What a nanobody needs on an SCP2 domain-containing protein

The surface in question is a small, mostly nonpolar patch: the end of one helix, a short strand, and the start of the next helix, joined by glycine-rich loops. It belongs to an SCP2 domain-containing protein from an Acidimicrobiaceae bacterium, and the binder covering it is a nanobody. Every structure here was modelled, and whether a change helped, hurt or left binding alike was judged by computation, not measured at the bench.

Target sequence: MAAPEPLSDDWIAALDEAVRVLRLDGPDPSLRLEYRVADGPTWHVAIDGDGARVHPGPADGADVSFSTDRATALAFAAGDLDPLDAVITGDLSIGGDPRRLVEHQGLLDDLSGLFAGLFAGSRGTDPG

Starting nanobody sequence: EVQLVESGGGLVQAGGSLRLSCVASGITFSSPYQAWYRQPPGNERDWVATIGRRTITYADSVKGRFTVSRDNAKNTLYLQMNSLEPEDTATYYCWDLRRDIWGQGTLVTVSS

Residues are numbered sequentially along each chain, not by an antibody scheme. In the starting model, binder Y33 (CDR1) lay against target V87, S93 and I94, and its side chain hydrogen-bonded to the backbone of I94. Binder T50 and T57 (CDR2) both hydrogen-bonded to the backbone of target G96, while W95 (CDR3) covered P98, R99 and V102. From the framework, Y37 and W47 met D97, and W102 sat on R99. This design was the first incumbent.

The first mutant combined R53N in CDR2 with D100W in CDR3. Predicted binding was much weaker, so the incumbent stayed. The R53 side chain had hydrogen-bonded to the backbone of target T89, and D100 had only grazed V102. The mutant's modelled placement was too uncertain to read contacts from. Losing the long, charged R53 or adding a bulky W100 could each have contributed, and the pair cannot be separated.

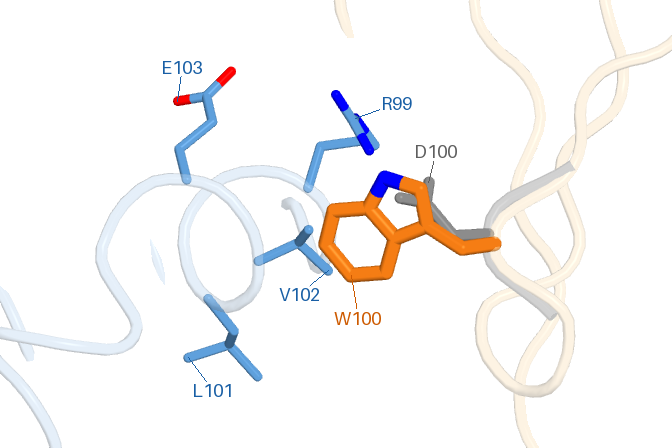
D100W, from the mutant with R53N and D100W, laid onto the incumbent's pose near target R99, L101, V102 and E103; the old side chain is gray, the new one orange and the target blue. Throughout, dashed lines are the polar contacts of just the one model drawn; the description keeps to bonds found in a majority of the models.

The next mutant carried Y33M in CDR1 and L97A in CDR3. Its predicted affinity fell sharply, and it was dropped. Y33 had supplied an aromatic face against V87, S93 and I94 plus the hydrogen bond to I94; L97 had made only light contact with V87, I94, P98 and V102. Again no reliable pose emerged. Methionine cannot replace the tyrosine's hydrogen bond and alanine is smaller than leucine, so both changes probably removed something useful, but their shares are unknown.

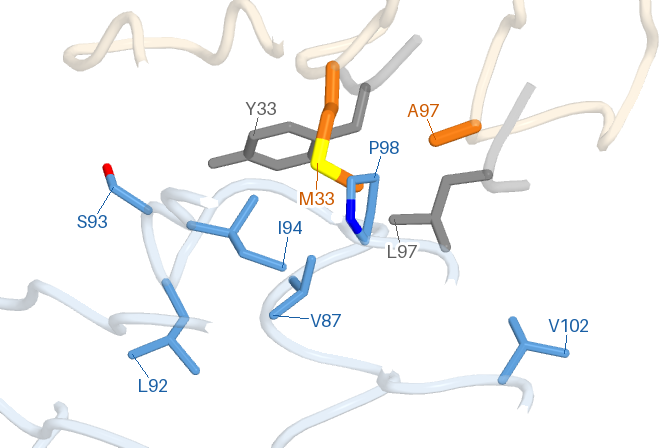
Y33M and L97A, with target V87, L92, S93, I94, P98 and V102.

A single change in CDR2 followed, R54G. Predicted binding was stronger, and this mutant became the incumbent. Neither R54 nor G54 held a steady contact with the target, and neighboring T55 even lost its hydrogen bond to the backbone of I94. The contacts therefore do not explain the gain.

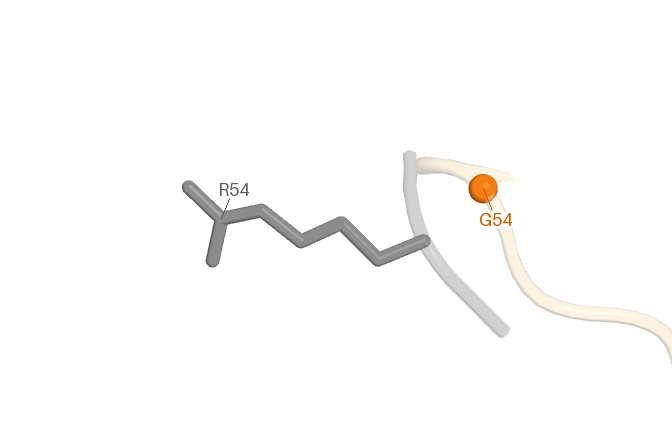
R54G, where no target residue is close enough to be drawn.

On the G54 background, Y33W was paired with L97F. The pair weakened predicted binding, and the incumbent was kept. W33 packed on V87, S93 and I94 but hydrogen-bonded to the backbone of V87 rather than I94. F97 packed on V87, I88, P98 and V102, more than L97 had managed, while R53 lost its packing on G90. More contact did not mean better predicted binding; perhaps the larger tryptophan fit less well, though the pair leaves that open.

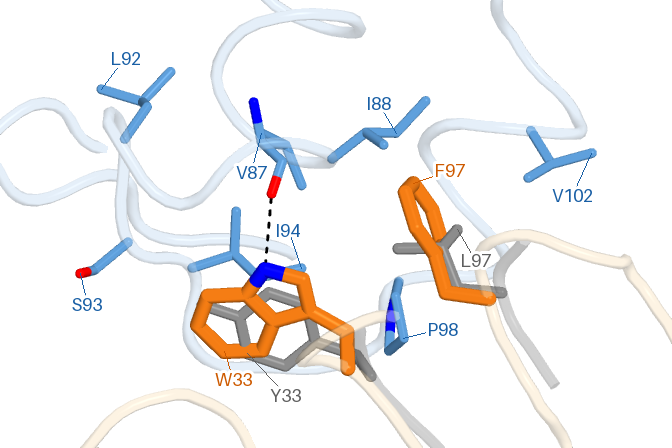
Y33W and L97F, with target V87, I88, L92, S93, I94, P98 and V102.

Y33N then tested the same CDR1 position alone. Predicted affinity decreased greatly, and the change was not kept. N33 hydrogen-bonded to the backbones of both V87 and I94 but packed only on I94, where Y33 had also covered V87. Nearby, P32 shifted from I88 to G90, the R53 backbone hydrogen-bonded to S93, and the T55 side chain did the same. The likely reason for the loss is that a small, polar side chain gave up nonpolar contact that the added hydrogen bonds did not repay.

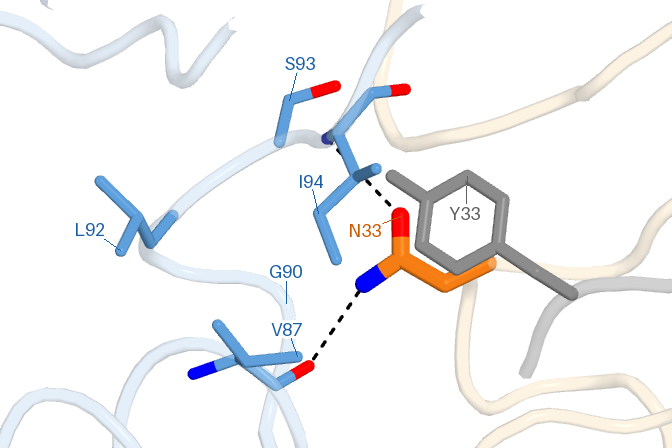
Y33N, with target V87, G90, L92, S93 and I94.

In CDR3, W95M came next. It was predicted to bind more weakly than the incumbent, which stayed in place. W95 had packed on P98, R99 and V102; M95 made only slight contact with R99. L97 took up packing on P98, apparently without making good the loss. The inference is that methionine lacked the broad aromatic surface this spot had been using.

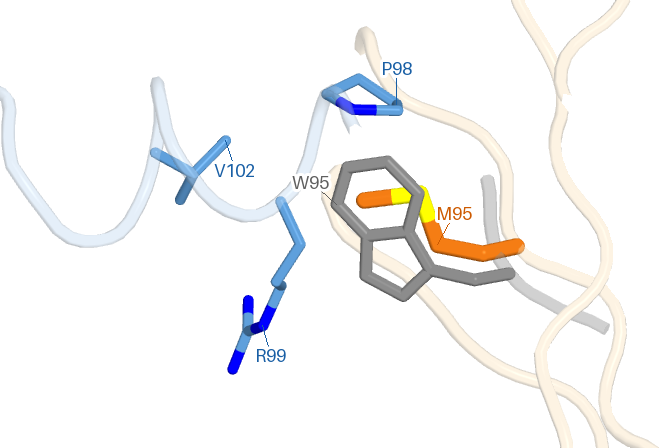
W95M, with target P98, R99 and V102.

Another double mutant joined F29V in CDR1 to R99Y in CDR3. Predicted binding grew stronger, and both changes were carried forward. Neither position, before or after, held a steady contact with the target, so the interface offers no explanation. Nor can the gain be assigned to V29 or to Y99, since they arrived together. From here on the incumbent carried V29, G54 and Y99.

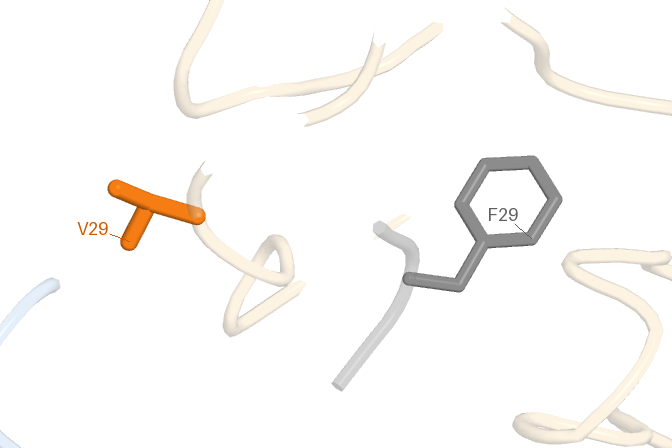
F29V, with the old binder laid onto the mutant's pose and no target residue close enough to be drawn.

L97F was now tried by itself. Predicted affinity was essentially unchanged, so the incumbent stayed. L97 had lightly touched V87 and V102, whereas F97 packed on V87 and P98. Both side chains are nonpolar, which probably explains why the swap was tolerated, even though the extra packing earned nothing visible.

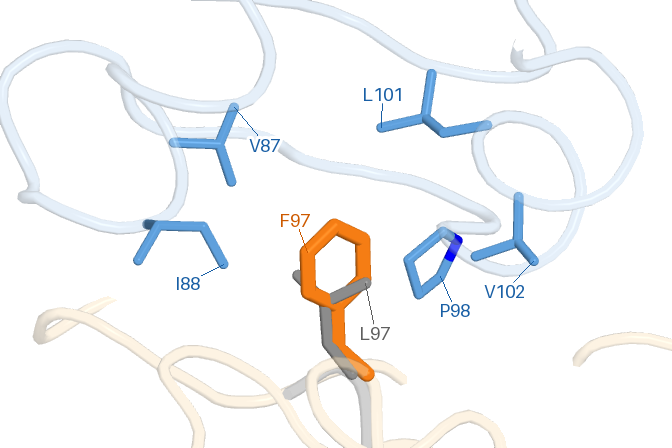
L97F, with target V87, I88, P98, L101 and V102.

Attention moved to CDR2 with T57I. Predicted binding became far weaker, and the change was discarded. The T57 side chain had packed on G95 and hydrogen-bonded to the backbone of G96; I57 only skimmed both glycines. Isoleucine's side chain cannot hydrogen-bond, and that missing bond is the likeliest cause.

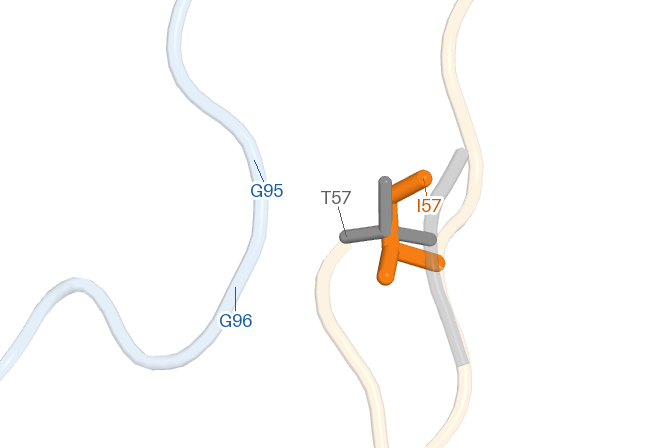
T57I, with target G95 and G96.

T57D put an acidic side chain at the same place. This mutant was predicted to bind about as well as the incumbent, which was retained. D57 gave up the packing on G95 but kept a hydrogen bond to the backbone of G96. Polarity, more than the exact shape of the side chain, seems to be what mattered.

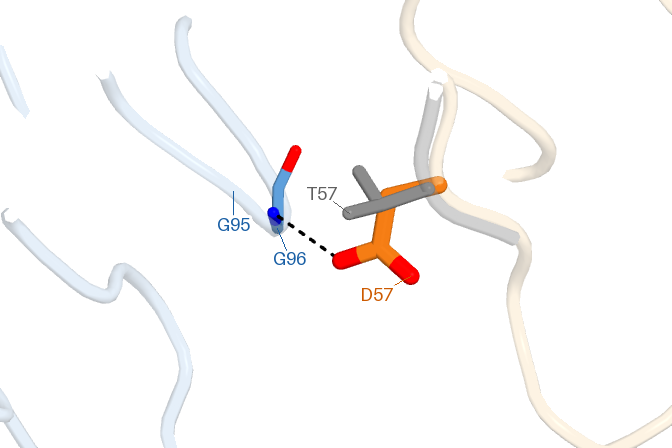
T57D, with target G95 and G96.

Y33L and L97F were then combined. Predicted binding held level, and the incumbent did not change. L33 lost the hydrogen bond to I94 and the packing on V87, but packed on I94 and P98. F97 turned to target L84. A nonpolar residue at 33 was thus acceptable in this company; Y33L was not tested alone.

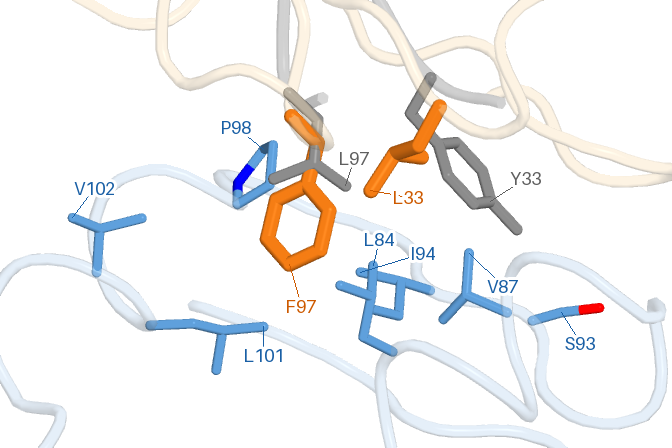
Y33L and L97F, with target L84, V87, S93, I94, P98, L101 and V102.

S31I in CDR1 was added to T57D in the next mutant. There was no clear shift in predicted affinity, and the incumbent remained. Position 31 had no steady target contact with either residue, and D57 again hydrogen-bonded to the backbone of G96. With that bond kept and position 31 away from the interface, a level result is unsurprising.

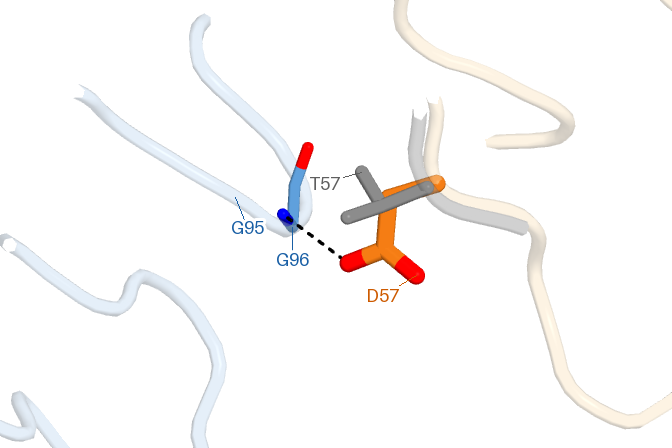
T57D, from the mutant with S31I and T57D, with target G95 and G96.

T50Y enlarged a CDR2 side chain. Predicted binding dropped severely, and the incumbent was kept. T50 had hydrogen-bonded to the backbone of G96 while packing on P98. With tyrosine the model gave no dependable placement, so the new contacts are unknown; the ring may simply have been too big for the space.

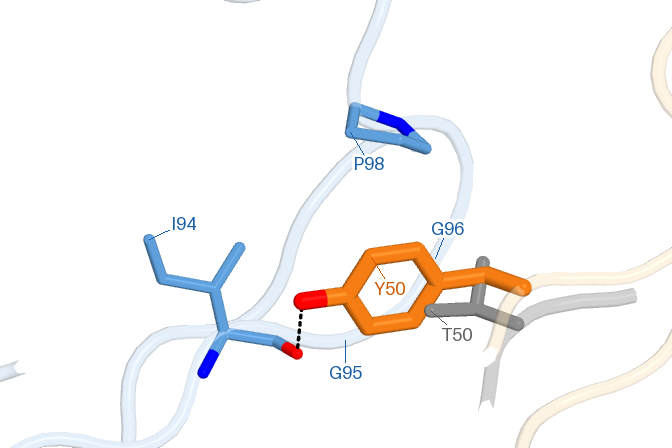
T50Y, with target I94, G95, G96 and P98.

L97D placed a negative charge in CDR3. Predicted affinity was far lower, and the change went no further. L97's light contacts were with V87 and V102, and the mutant's pose could not be trusted. A charged side chain is a poor match for such nonpolar neighbors, which probably accounts for the loss.

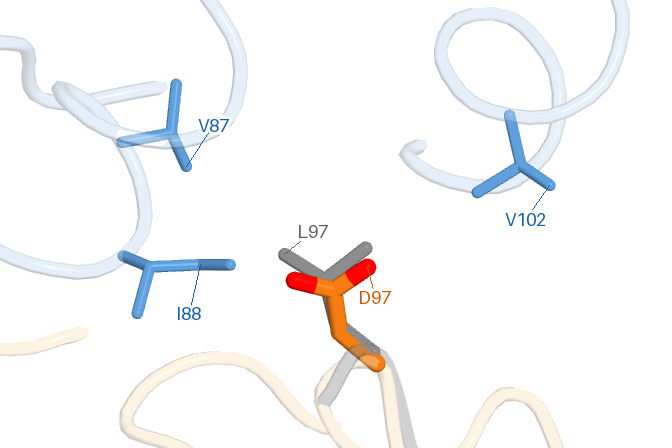
L97D laid onto the incumbent's pose, with target V87, I88 and V102.

W95Y exchanged one aromatic residue for another. Predicted binding was about equal, and the incumbent stood. W95 had packed on P98 and V102; Y95 packed on P98 and R99, and L97 joined in on P98. Keeping an aromatic ring over P98 was apparently enough.

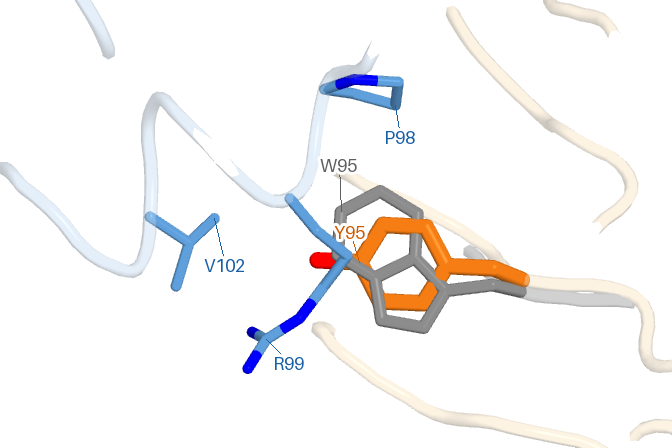
W95Y, with target P98, R99 and V102.

R98K, also in CDR3, preserved the positive charge. The mutant matched the incumbent in predicted affinity and did not replace it. R98 had made only faint contact with I88, and K98 made none that was steady. There was little contact to lose.

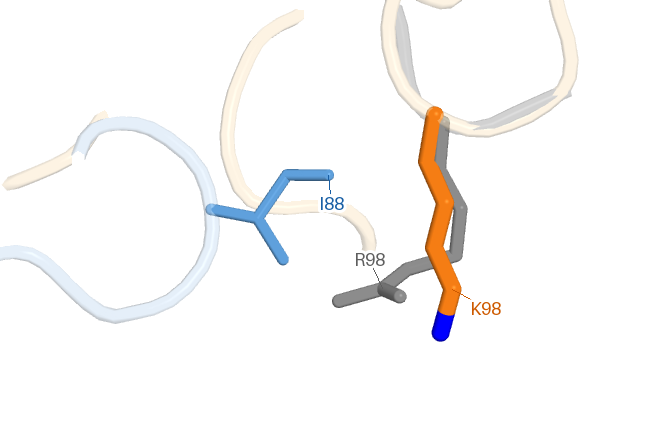
R98K, with target I88.

W95V cut the same tryptophan down to a small nonpolar side chain. Predicted binding was much weaker, and the incumbent remained. The packing on P98 and V102 had depended on a large ring, and no trustworthy pose replaced it. Valine is probably too small to cover that surface.

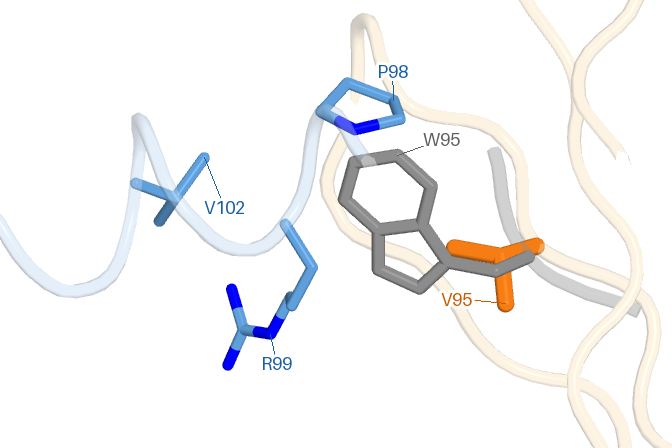
W95V, with target P98, R99 and V102.

T50E and T57V changed both CDR2 threonines at once. Predicted affinity fell steeply, and the incumbent was kept. E50 still packed on P98 but lost the hydrogen bond to G96, and V57 merely brushed I94. W47 also lost its hydrogen bond to G96, and R53 its bond to the backbone of I88. Y33 and W47 gained packing on P98, and L97 on L84. The lost polar contacts at G96 are the likely cause, though the two changes cannot be weighed separately.

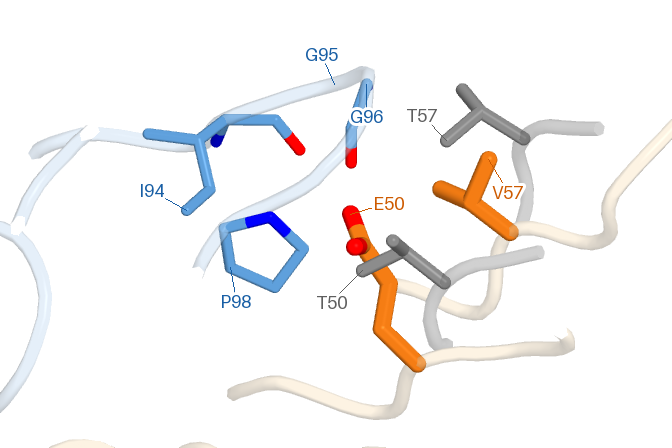
T50E and T57V, with target I94, G95, G96 and P98.

The best design overall was therefore the incumbent carrying F29V, R54G and R99Y, with predicted binding much stronger than the starting nanobody's.

Final nanobody sequence: EVQLVESGGGLVQAGGSLRLSCVASGITVSSPYQAWYRQPPGNERDWVATIGRGTITYADSVKGRFTVSRDNAKNTLYLQMNSLEPEDTATYYCWDLRYDIWGQGTLVTVSS

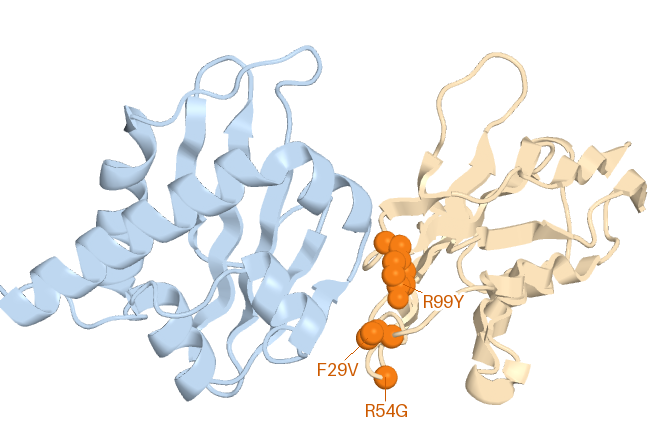
The whole final complex, with the target pale blue, the binder pale orange and the side chains that differ from the start shown as orange spheres.

What does this target want from a binder? The predictions favor a large aromatic side chain at 95, over P98: tyrosine served as well as tryptophan, while methionine and valine did not. At 57 they favor a side chain that can hydrogen-bond to the backbone of G96, as threonine and aspartate did; isoleucine is to be avoided. Threonine at 50 makes the same bond and also packs on P98. Tyrosine there fared badly, and glutamate did too, though only alongside T57V.

At 33, which faces V87 and I94, tyrosine is the safe choice. Asparagine is to be avoided; leucine held level beside F97, and methionine and tryptophan did poorly, but only with a second change present. Position 97 accepts leucine or phenylalanine and not aspartate, with alanine unresolved. R53 is best left alone, on the weak evidence of one double mutant. Framework Y37, W47 and W102 contact G96, D97 and R99 in the model but were never varied. Finally, the gains came from positions 29, 54 and 99, which do not steadily touch the target, so changes outside the contact surface deserve testing even when their effect cannot be explained.